Engineer: The target is a PRC-barrel domain containing protein from Pseudomonadota: MSQEIDHREIWDTAIASDLVGKILLVGASYFSADGTFIEQEQFYGRVLSASTDEGIVLELEGSRLGEEFTLPPDTRSIYRAAAGEYKLRSTGEVVVDPDFTATYNVQKHAG

The starting binder is a nanobody: QVQLVESGGGLVQAGGSLRLSCAASGFTSGIIMMGWYRQAPGKQRELVAAIWFNSALNYADFVEGRFTISRGNAKNTVYLQMNSLSVEDTAVYYCATIAITSRRKVTRYWGQGTQVTVSS

Computed backbone of the complex, before any changes:
């Protein structure tokens, strides 16, 4: 069972404000409601907004151009990226010099 | 099709409690966030509480520990326990969700709202 965590413990406002307008590369791992791993994907995009109320909103690029994704208001896995080329295992794309990287675990709805 | 149905609103005296429920149906994909917003007459809609897919909780500052959001296991239900209510809490309360659709599109859905009225 996932532990509930107050956003004040996991949200760094300096990182959040620096994200806006920047390129964020995301690794997302998907799990079923019972905790069983389903799949992992990578995607990237420009951060449109970052707030505790609405989360971190991305306008996706590359193979997902025109799509949007919302991440929880949790900055703990967000790190400034080293310069270089990042190959996305899920799509084969190469992302050059993203500004930040992040990872998240996503629990899929039981359905 | 996605549907959100709120219940549990009503009239309550200041200092009292209410428990709101929201049942979500029609989802076939993942849920990113479930939460509660409120809107008082003449004011903008504002976040009250949210629970995100990584179990992060977000409460508005005005909640001041009085409200608790929780999620029903496997039933796509979210609850808001509201204690120590005051007249300033009078508003229409809306259930909201951010969900991933079948084409990995992220969409926000709103319920129709439930009235909460706190009398002094």
């Amino acid at each position: 069972m996932s532990q509930e965590i107050d956003h004040r413990e996991i949200w760094d406002t300096a990182i959040a404000s620096d994200l806006v307008g920047k390129i964020l590369l995301v690794g997302a791992s998907y799990f079923s409601a019972d905790g069983t791993f389903i799949e992992q994907e990578q995607f990237y995009g420009r951060v449109l907004s970052a707030s505790t109320d609405e989360g971190i909103v991305l306008e996706l690029e590359g193979s997902r151009l025109g799509e949007e994704f919302t991440l929880p208001p949790d900055t703990r896995s967000i790190y400034r990226a080293a310069a270089g080329e990042y190959k996305l295992r899920s799509t084969g794309e190469v992302v050059v010099d993203p500004d930040f990287t992040a990872t998240y675990n996503v629990q899929k709805h039981a359905g | 099709q996605v549907q959100l149905v709120e219940s549990g609103g009503g009239l309550v005296q200041a200092g009292g409690s209410l428990r709101l429920s929201c049942a979500a149906s029609g989802f076939t994909s993942g849920i990113i966030m479930m939460g509660w917003y409120r809107q008082a007459p003449g004011k903008q809609r504002e976040l009250v509480a949210a629970i995100w897919f990584n179990s992060a909780l977000n409460y508005a500052d005005f909640v001041e520990g009085r409200f608790t959001i929780s999620r029903g296991n496997a039933k796509n239900t979210v609850y808001l326990q509201m204690n120590s209510l005051s007249v300033e809490d009078t508003a229409v309360y809306y259930c909201a969700t951010i969900a991933i659709t079948s084409r990995r599109k992220v969409t926000r859905y709103w319920g129709q709202g439930t009235q909460v009225t706190v009398s002094s």

How does it sit?

Analyst: All structures and binding effects here are computed estimates that experiments would have to confirm. Numbering is sequential along each chain. The binder's I32, I100 and V106 gather around F69 on a target strand. In CDR2, W52 and F53 lie against the loop carrying target P72, while S55 and L57 hydrogen-bond to the backbone near the target's N-terminus.

Engineer: What do R104G and V106A do in CDR3?

Analyst: R104 forms a salt bridge with target E41 and contacts R64, and binder V106 rests on target F69. Predicted affinity falls, and the mutant has no reliable pose. Both replacements remove side-chain bulk, so either could be responsible.

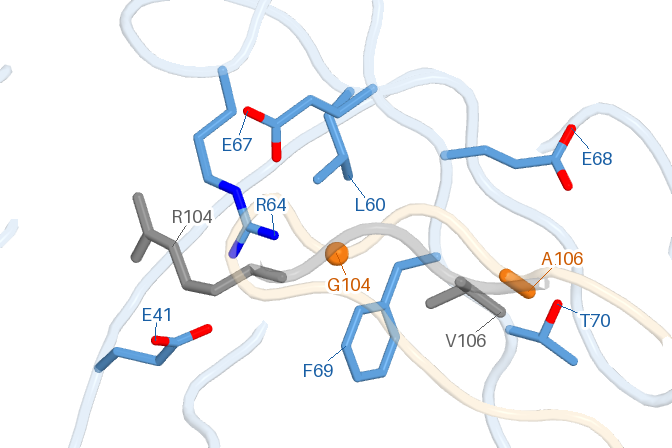
R104G and V106A on the reference pose near target E41, R64 and F69, with old side chains gray, new ones orange and target residues blue. Only one of the repeated predictions is pictured each time, with dashes for its possible hydrogen bonds; the discussion ignores those that don't recur across predictions.

Engineer: And W52V, A56E and N58S?

Analyst: W52 spans target E54, G55 and T70 through P73, A56 grazes target I5 and I10, and N58 hydrogen-bonds to target H7 and T52. Predicted binding is essentially unchanged. V52 keeps only P72, and the other two touch little. The pose shifts, however, and new CDR1 contacts with target Q107 and H109 may compensate.

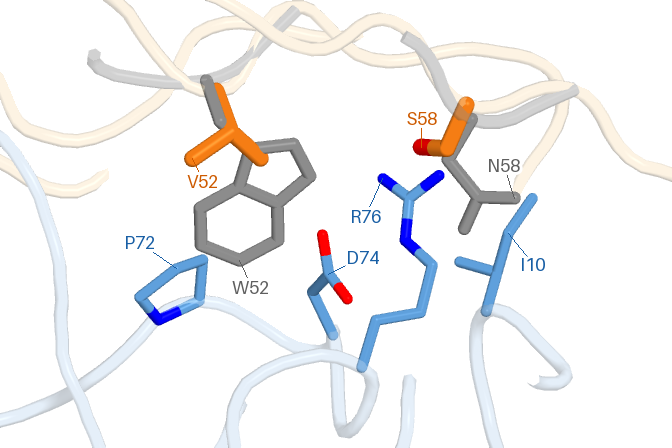
W52V and N58S near target P72 and R76, with the old binder laid onto the new pose.

Engineer: What about S55G with R104G?

Analyst: S55 pairs its backbone with target I5, and R104 bridges to target E41. The mutant is about level with the reference by the score. G55 only brushes the target, while G104 keeps a backbone hydrogen bond to target R64. The salt bridge seems dispensable, which casts suspicion on V106A earlier.

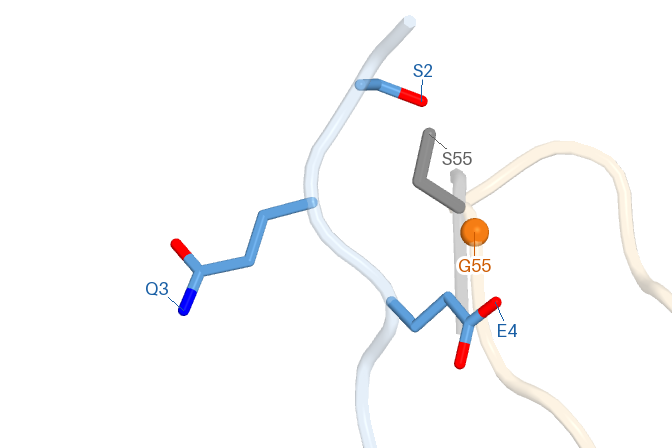
S55G beside target S2, Q3 and E4.

Engineer: How do F53L and S55V fare?

Analyst: F53 contacts the target's P72, Y104, N105 and V106, and S55 bonds to target I5. This mutant is far less likely to bind, by the model, and finds no dependable pose. Losing the ring or adding a branched side chain at 55 could explain that.

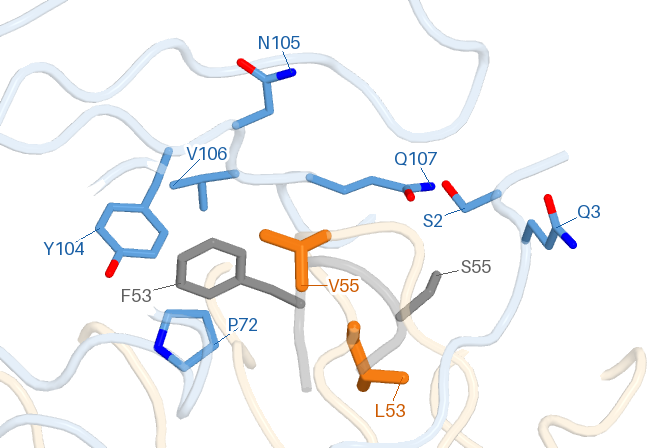
F53L and S55V on the reference pose near target Q3, P72 and V106.

Engineer: And R104Y alone?

Analyst: It replaces the arginine beside target E41 and R64. Predicted binding is reduced, with no trustworthy placement. Since glycine can be tolerated there, the bulky ring is a likelier cause than the lost charge.

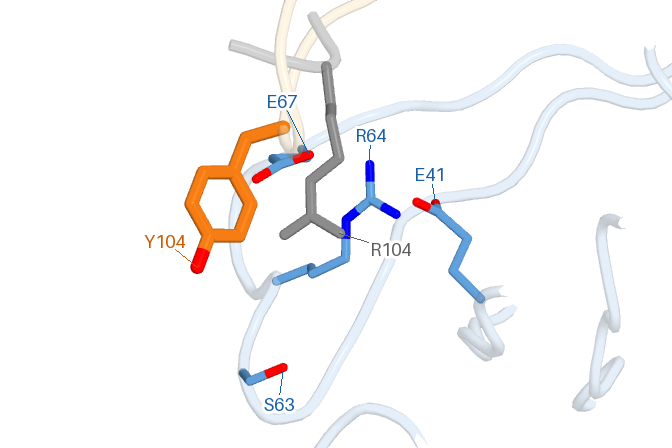
R104Y near target E41, R64 and E67.

Engineer: What does N54R do?

Analyst: N54 touches target P72 and hydrogen-bonds to D74. The replacement is expected to reduce affinity. The pose is uncertain, but arginine may be too long to reproduce that close polar contact.

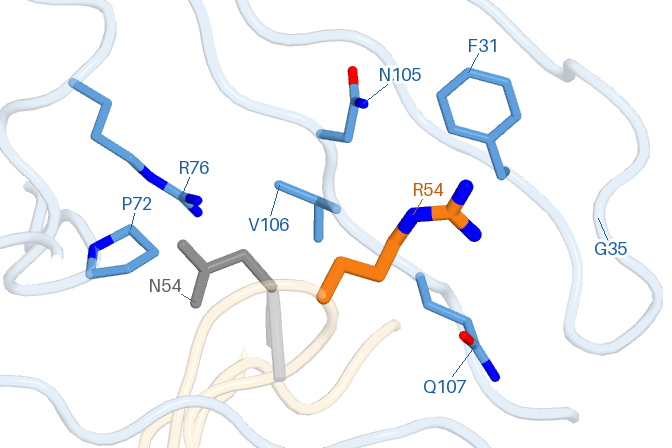
N54R near target P72, R76 and N105.

Engineer: What about S29F, I31T and V106I?

Analyst: S29 skims target H109, I31 has no stable partner, and binder V106 meets target F69. Predicted affinity falls sharply. No convincing pose emerges, so the contacts cannot assign blame.

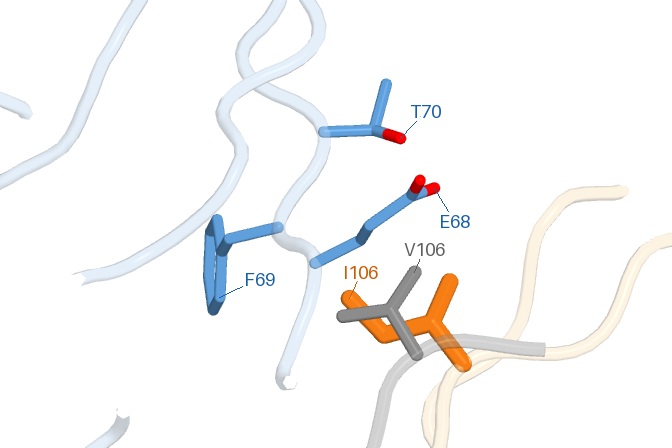
V106I beside target E68, F69 and T70.

Engineer: And A56F?

Analyst: The alanine only just reaches target I5 and I10. Predicted binding is greatly improved, and this mutant becomes the reference. F56 lies against target I10, P72, P73 and D74, probably covering surface that a methyl group cannot, and prolines are good partners for aromatic rings. The pose also shifts, bringing binder F53 onto target F69 and binder R104 onto target E67.

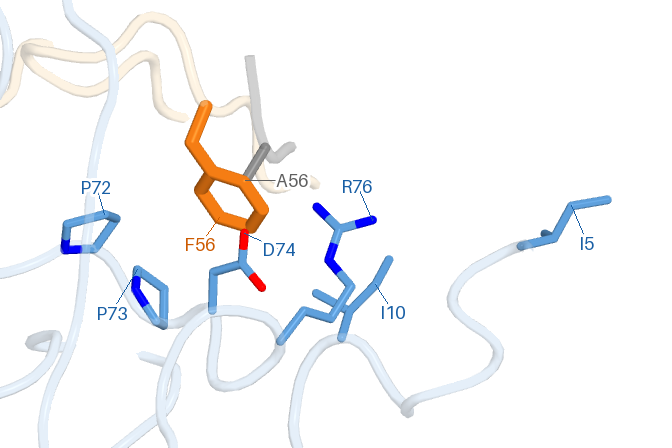
A56F among target I10, P72, P73 and D74.

Engineer: With F56 kept, what do I100L and V106L do?

Analyst: Both old residues touch target F69, and binder V106 also contacts target E68, including a backbone hydrogen bond. The mutant is far inferior by the score. It has no reliable pose, and the contacts do not explain why such conservative replacements cost so much.

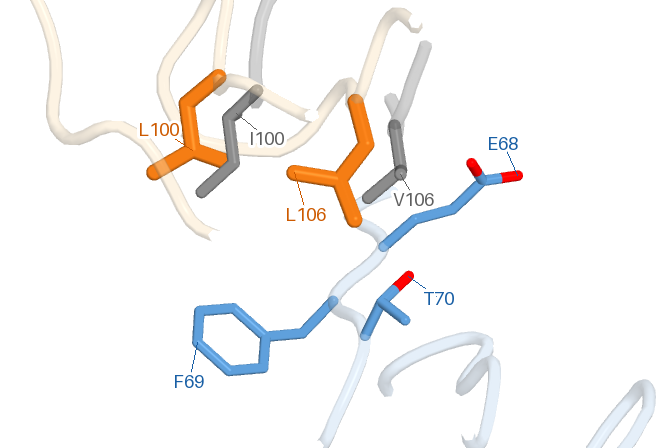
I100L and V106L on the reference pose near target E68, F69 and T70.

Engineer: How about F56Y and K105N?

Analyst: F56 covers the target's proline pair, while K105 touches target E68 and hydrogen-bonds to the G66 backbone. Predicted binding is strongly reduced. Y56 loses P72, N105 has no lasting contact, and binder residues 104 and 106 lose their backbone bonds to E68. A loosened hold on that strand may matter, though neither replacement is isolated.

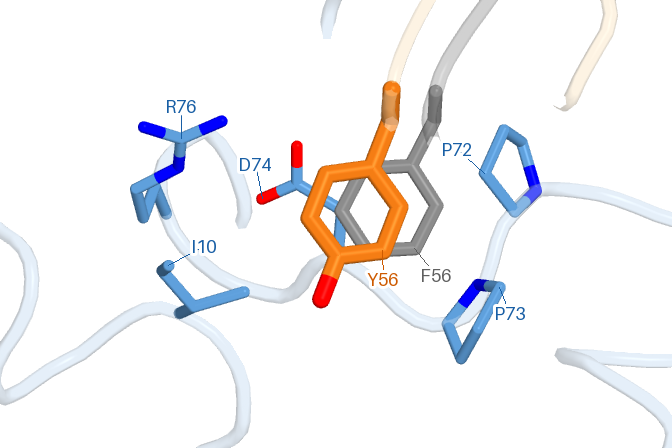
F56Y near target I10, P72, P73 and D74.

Engineer: And W52Y, F56P and I98W?

Analyst: W52 and F56 share target P72 and P73, and I98 lightly touches target E54 and T70. By the model, binding is much less likely. The binder sits differently, with Y52 on target D74 and Y104, W98 on the prolines, and P56 grazing target R76. The original aromatic arrangement probably fits this loop better.

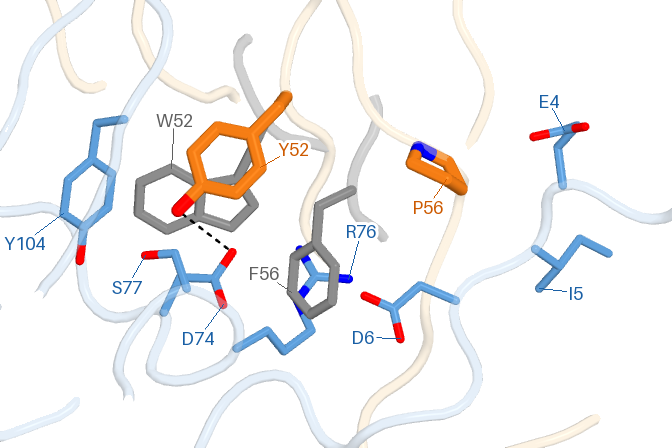
W52Y and F56P near target D74, R76 and Y104, with the old binder laid onto the new pose.

Engineer: What about I32L with V106L?

Analyst: I32 contacts target F69 and T70, and binder V106 contacts target E68 and F69. Predicted affinity rises, and both replacements enter the reference. L32 keeps the same partners, while L106 adds target T70. Elsewhere, framework Y37 gains a hydrogen bond to target D53. These leucines may fit the strand better jointly; given its earlier pairing, L106 seems to depend on its neighbors.

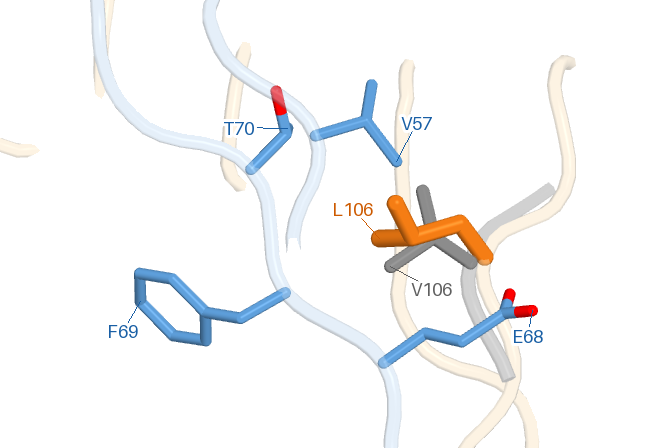
V106L beside target V57, E68, F69 and T70.

Engineer: What does I98V do?

Analyst: I98 now rests against target E54. The replacement is expected to reduce affinity greatly. V98 merely brushes target T70, and binder R108 loses its salt bridge with target D53. Isoleucine's extra carbon may help seat the binder against this acidic loop.

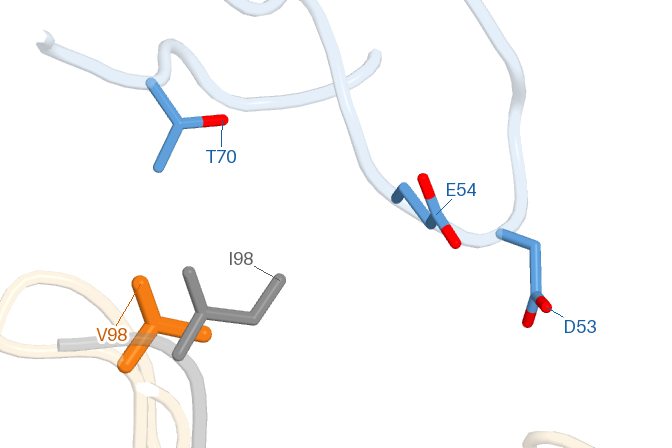
I98V near target D53, E54 and T70.

Engineer: And I100L, R104K and T107K?

Analyst: I100 touches target F69, and T107 has no regular partner. R104 forms a salt bridge with target E67 and a backbone bond with E68, but lies near the target's positive R64. The mutant is superior by the score and becomes the reference. L100 keeps F69, K104 keeps the E67 packing and E68 bond, and K107 makes no steady contact. Added positive charge may suit this acidic surface, but the contacts do not explain the gain. The L100 and L106 pair is evidently acceptable in this setting.

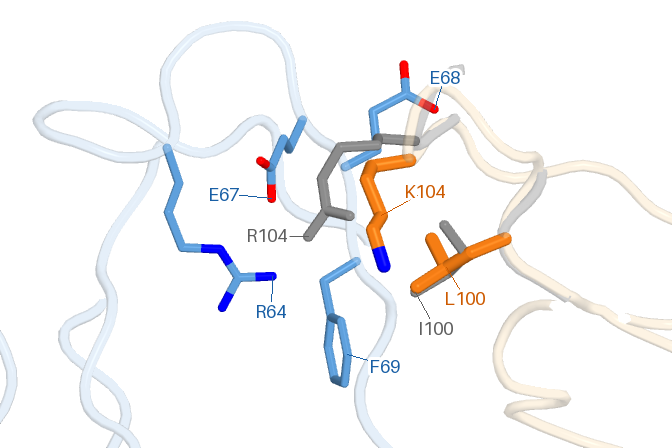
R104K and I100L near target R64, E67, E68 and F69.

Engineer: How does N58I fare?

Analyst: N58 hydrogen-bonds to the backbone of target T52. Predicted affinity falls steeply. I58 meets target P73 instead, and binder F53 and N54 gain bonds to target Q107. Isoleucine cannot supply the side-chain hydrogen bond, although an earlier mutant with serine loses it without net cost, so branched, nonpolar bulk may also be at fault.

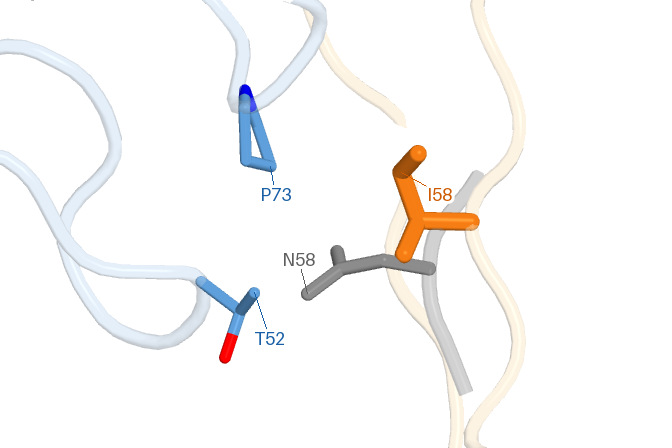
N58I near target T52 and P73.

Engineer: And R108W?

Analyst: R108 holds target D53 through a salt bridge and a hydrogen bond to its backbone. By the score, this mutant is far inferior. The pose shifts, W108 lands on target I10, and binder Y37 also lets go of D53. A neutral ring probably cannot replace that charge pairing.

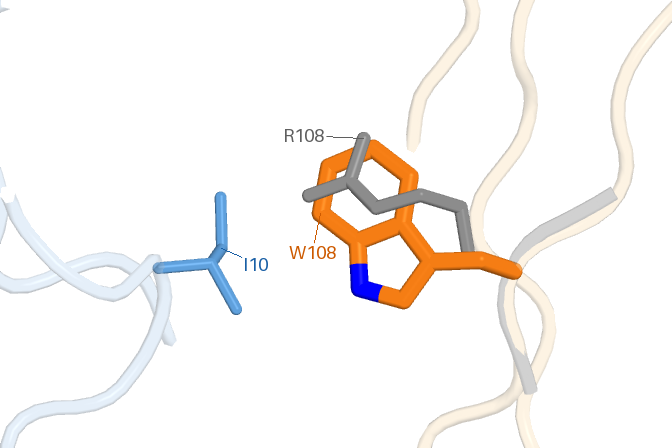
R108W near target I10, with the old binder laid onto the new pose.

Engineer: What about F53D and L100N?

Analyst: F53 sits among the target's F69, L71, P72 and V106, and L100 also touches F69. Predicted binding is heavily reduced, leaving no credible pose. Burying charged or polar groups against this hydrophobic patch is probably costly, though their shares cannot be separated.

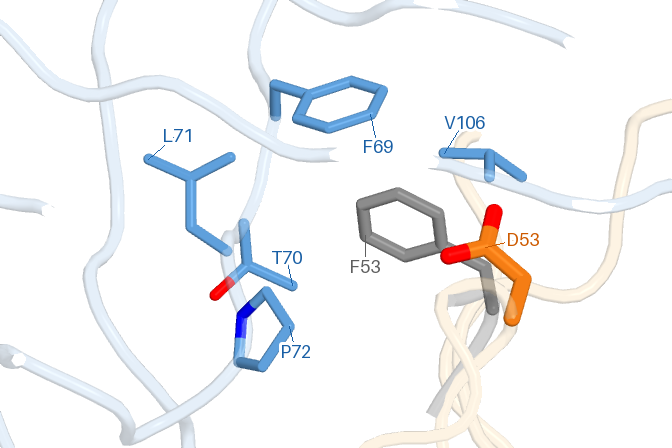
F53D on the reference pose near target F69, L71, P72 and V106.

Engineer: Which design comes out best overall?

Analyst: The one carrying I32L, A56F, I100L, R104K, V106L and T107K. It is far superior to the start by the score, and its interface is predicted with confidence: QVQLVESGGGLVQAGGSLRLSCAASGFTSGILMMGWYRQAPGKQRELVAAIWFNSFLNYADFVEGRFTISRGNAKNTVYLQMNSLSVEDTAVYYCATIALTSRKKLKRYWGQGTQVTVSS

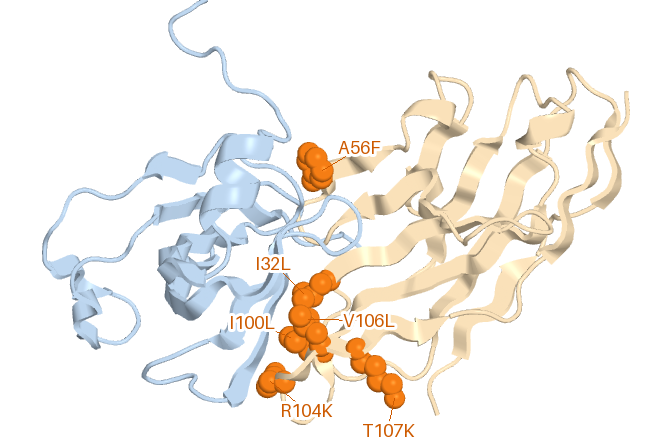
The final complex, with the target pale blue, the binder pale orange and side chains that differ from the start as orange spheres.

Engineer: So what does this target want from a binder?

Analyst: The predictions favor aromatic rings at binder positions 52, 53 and 56 around target P72, with phenylalanine at 56 the clearest single gain. They favor aliphatic side chains at 32, 100 and 106 around target F69, chosen as a set, and a CDR3 backbone bonded to target E68, with lysines at 104 and 105. At the target's T52 to E54 loop, they favor the binder's hydrogen-bonding Y37 and N58, isoleucine at 98 and arginine at 108. They disfavor shortening 98, placing arginine at 54, isoleucine at 58 or large rings at 104 or 108, and putting polar groups against the F69 patch.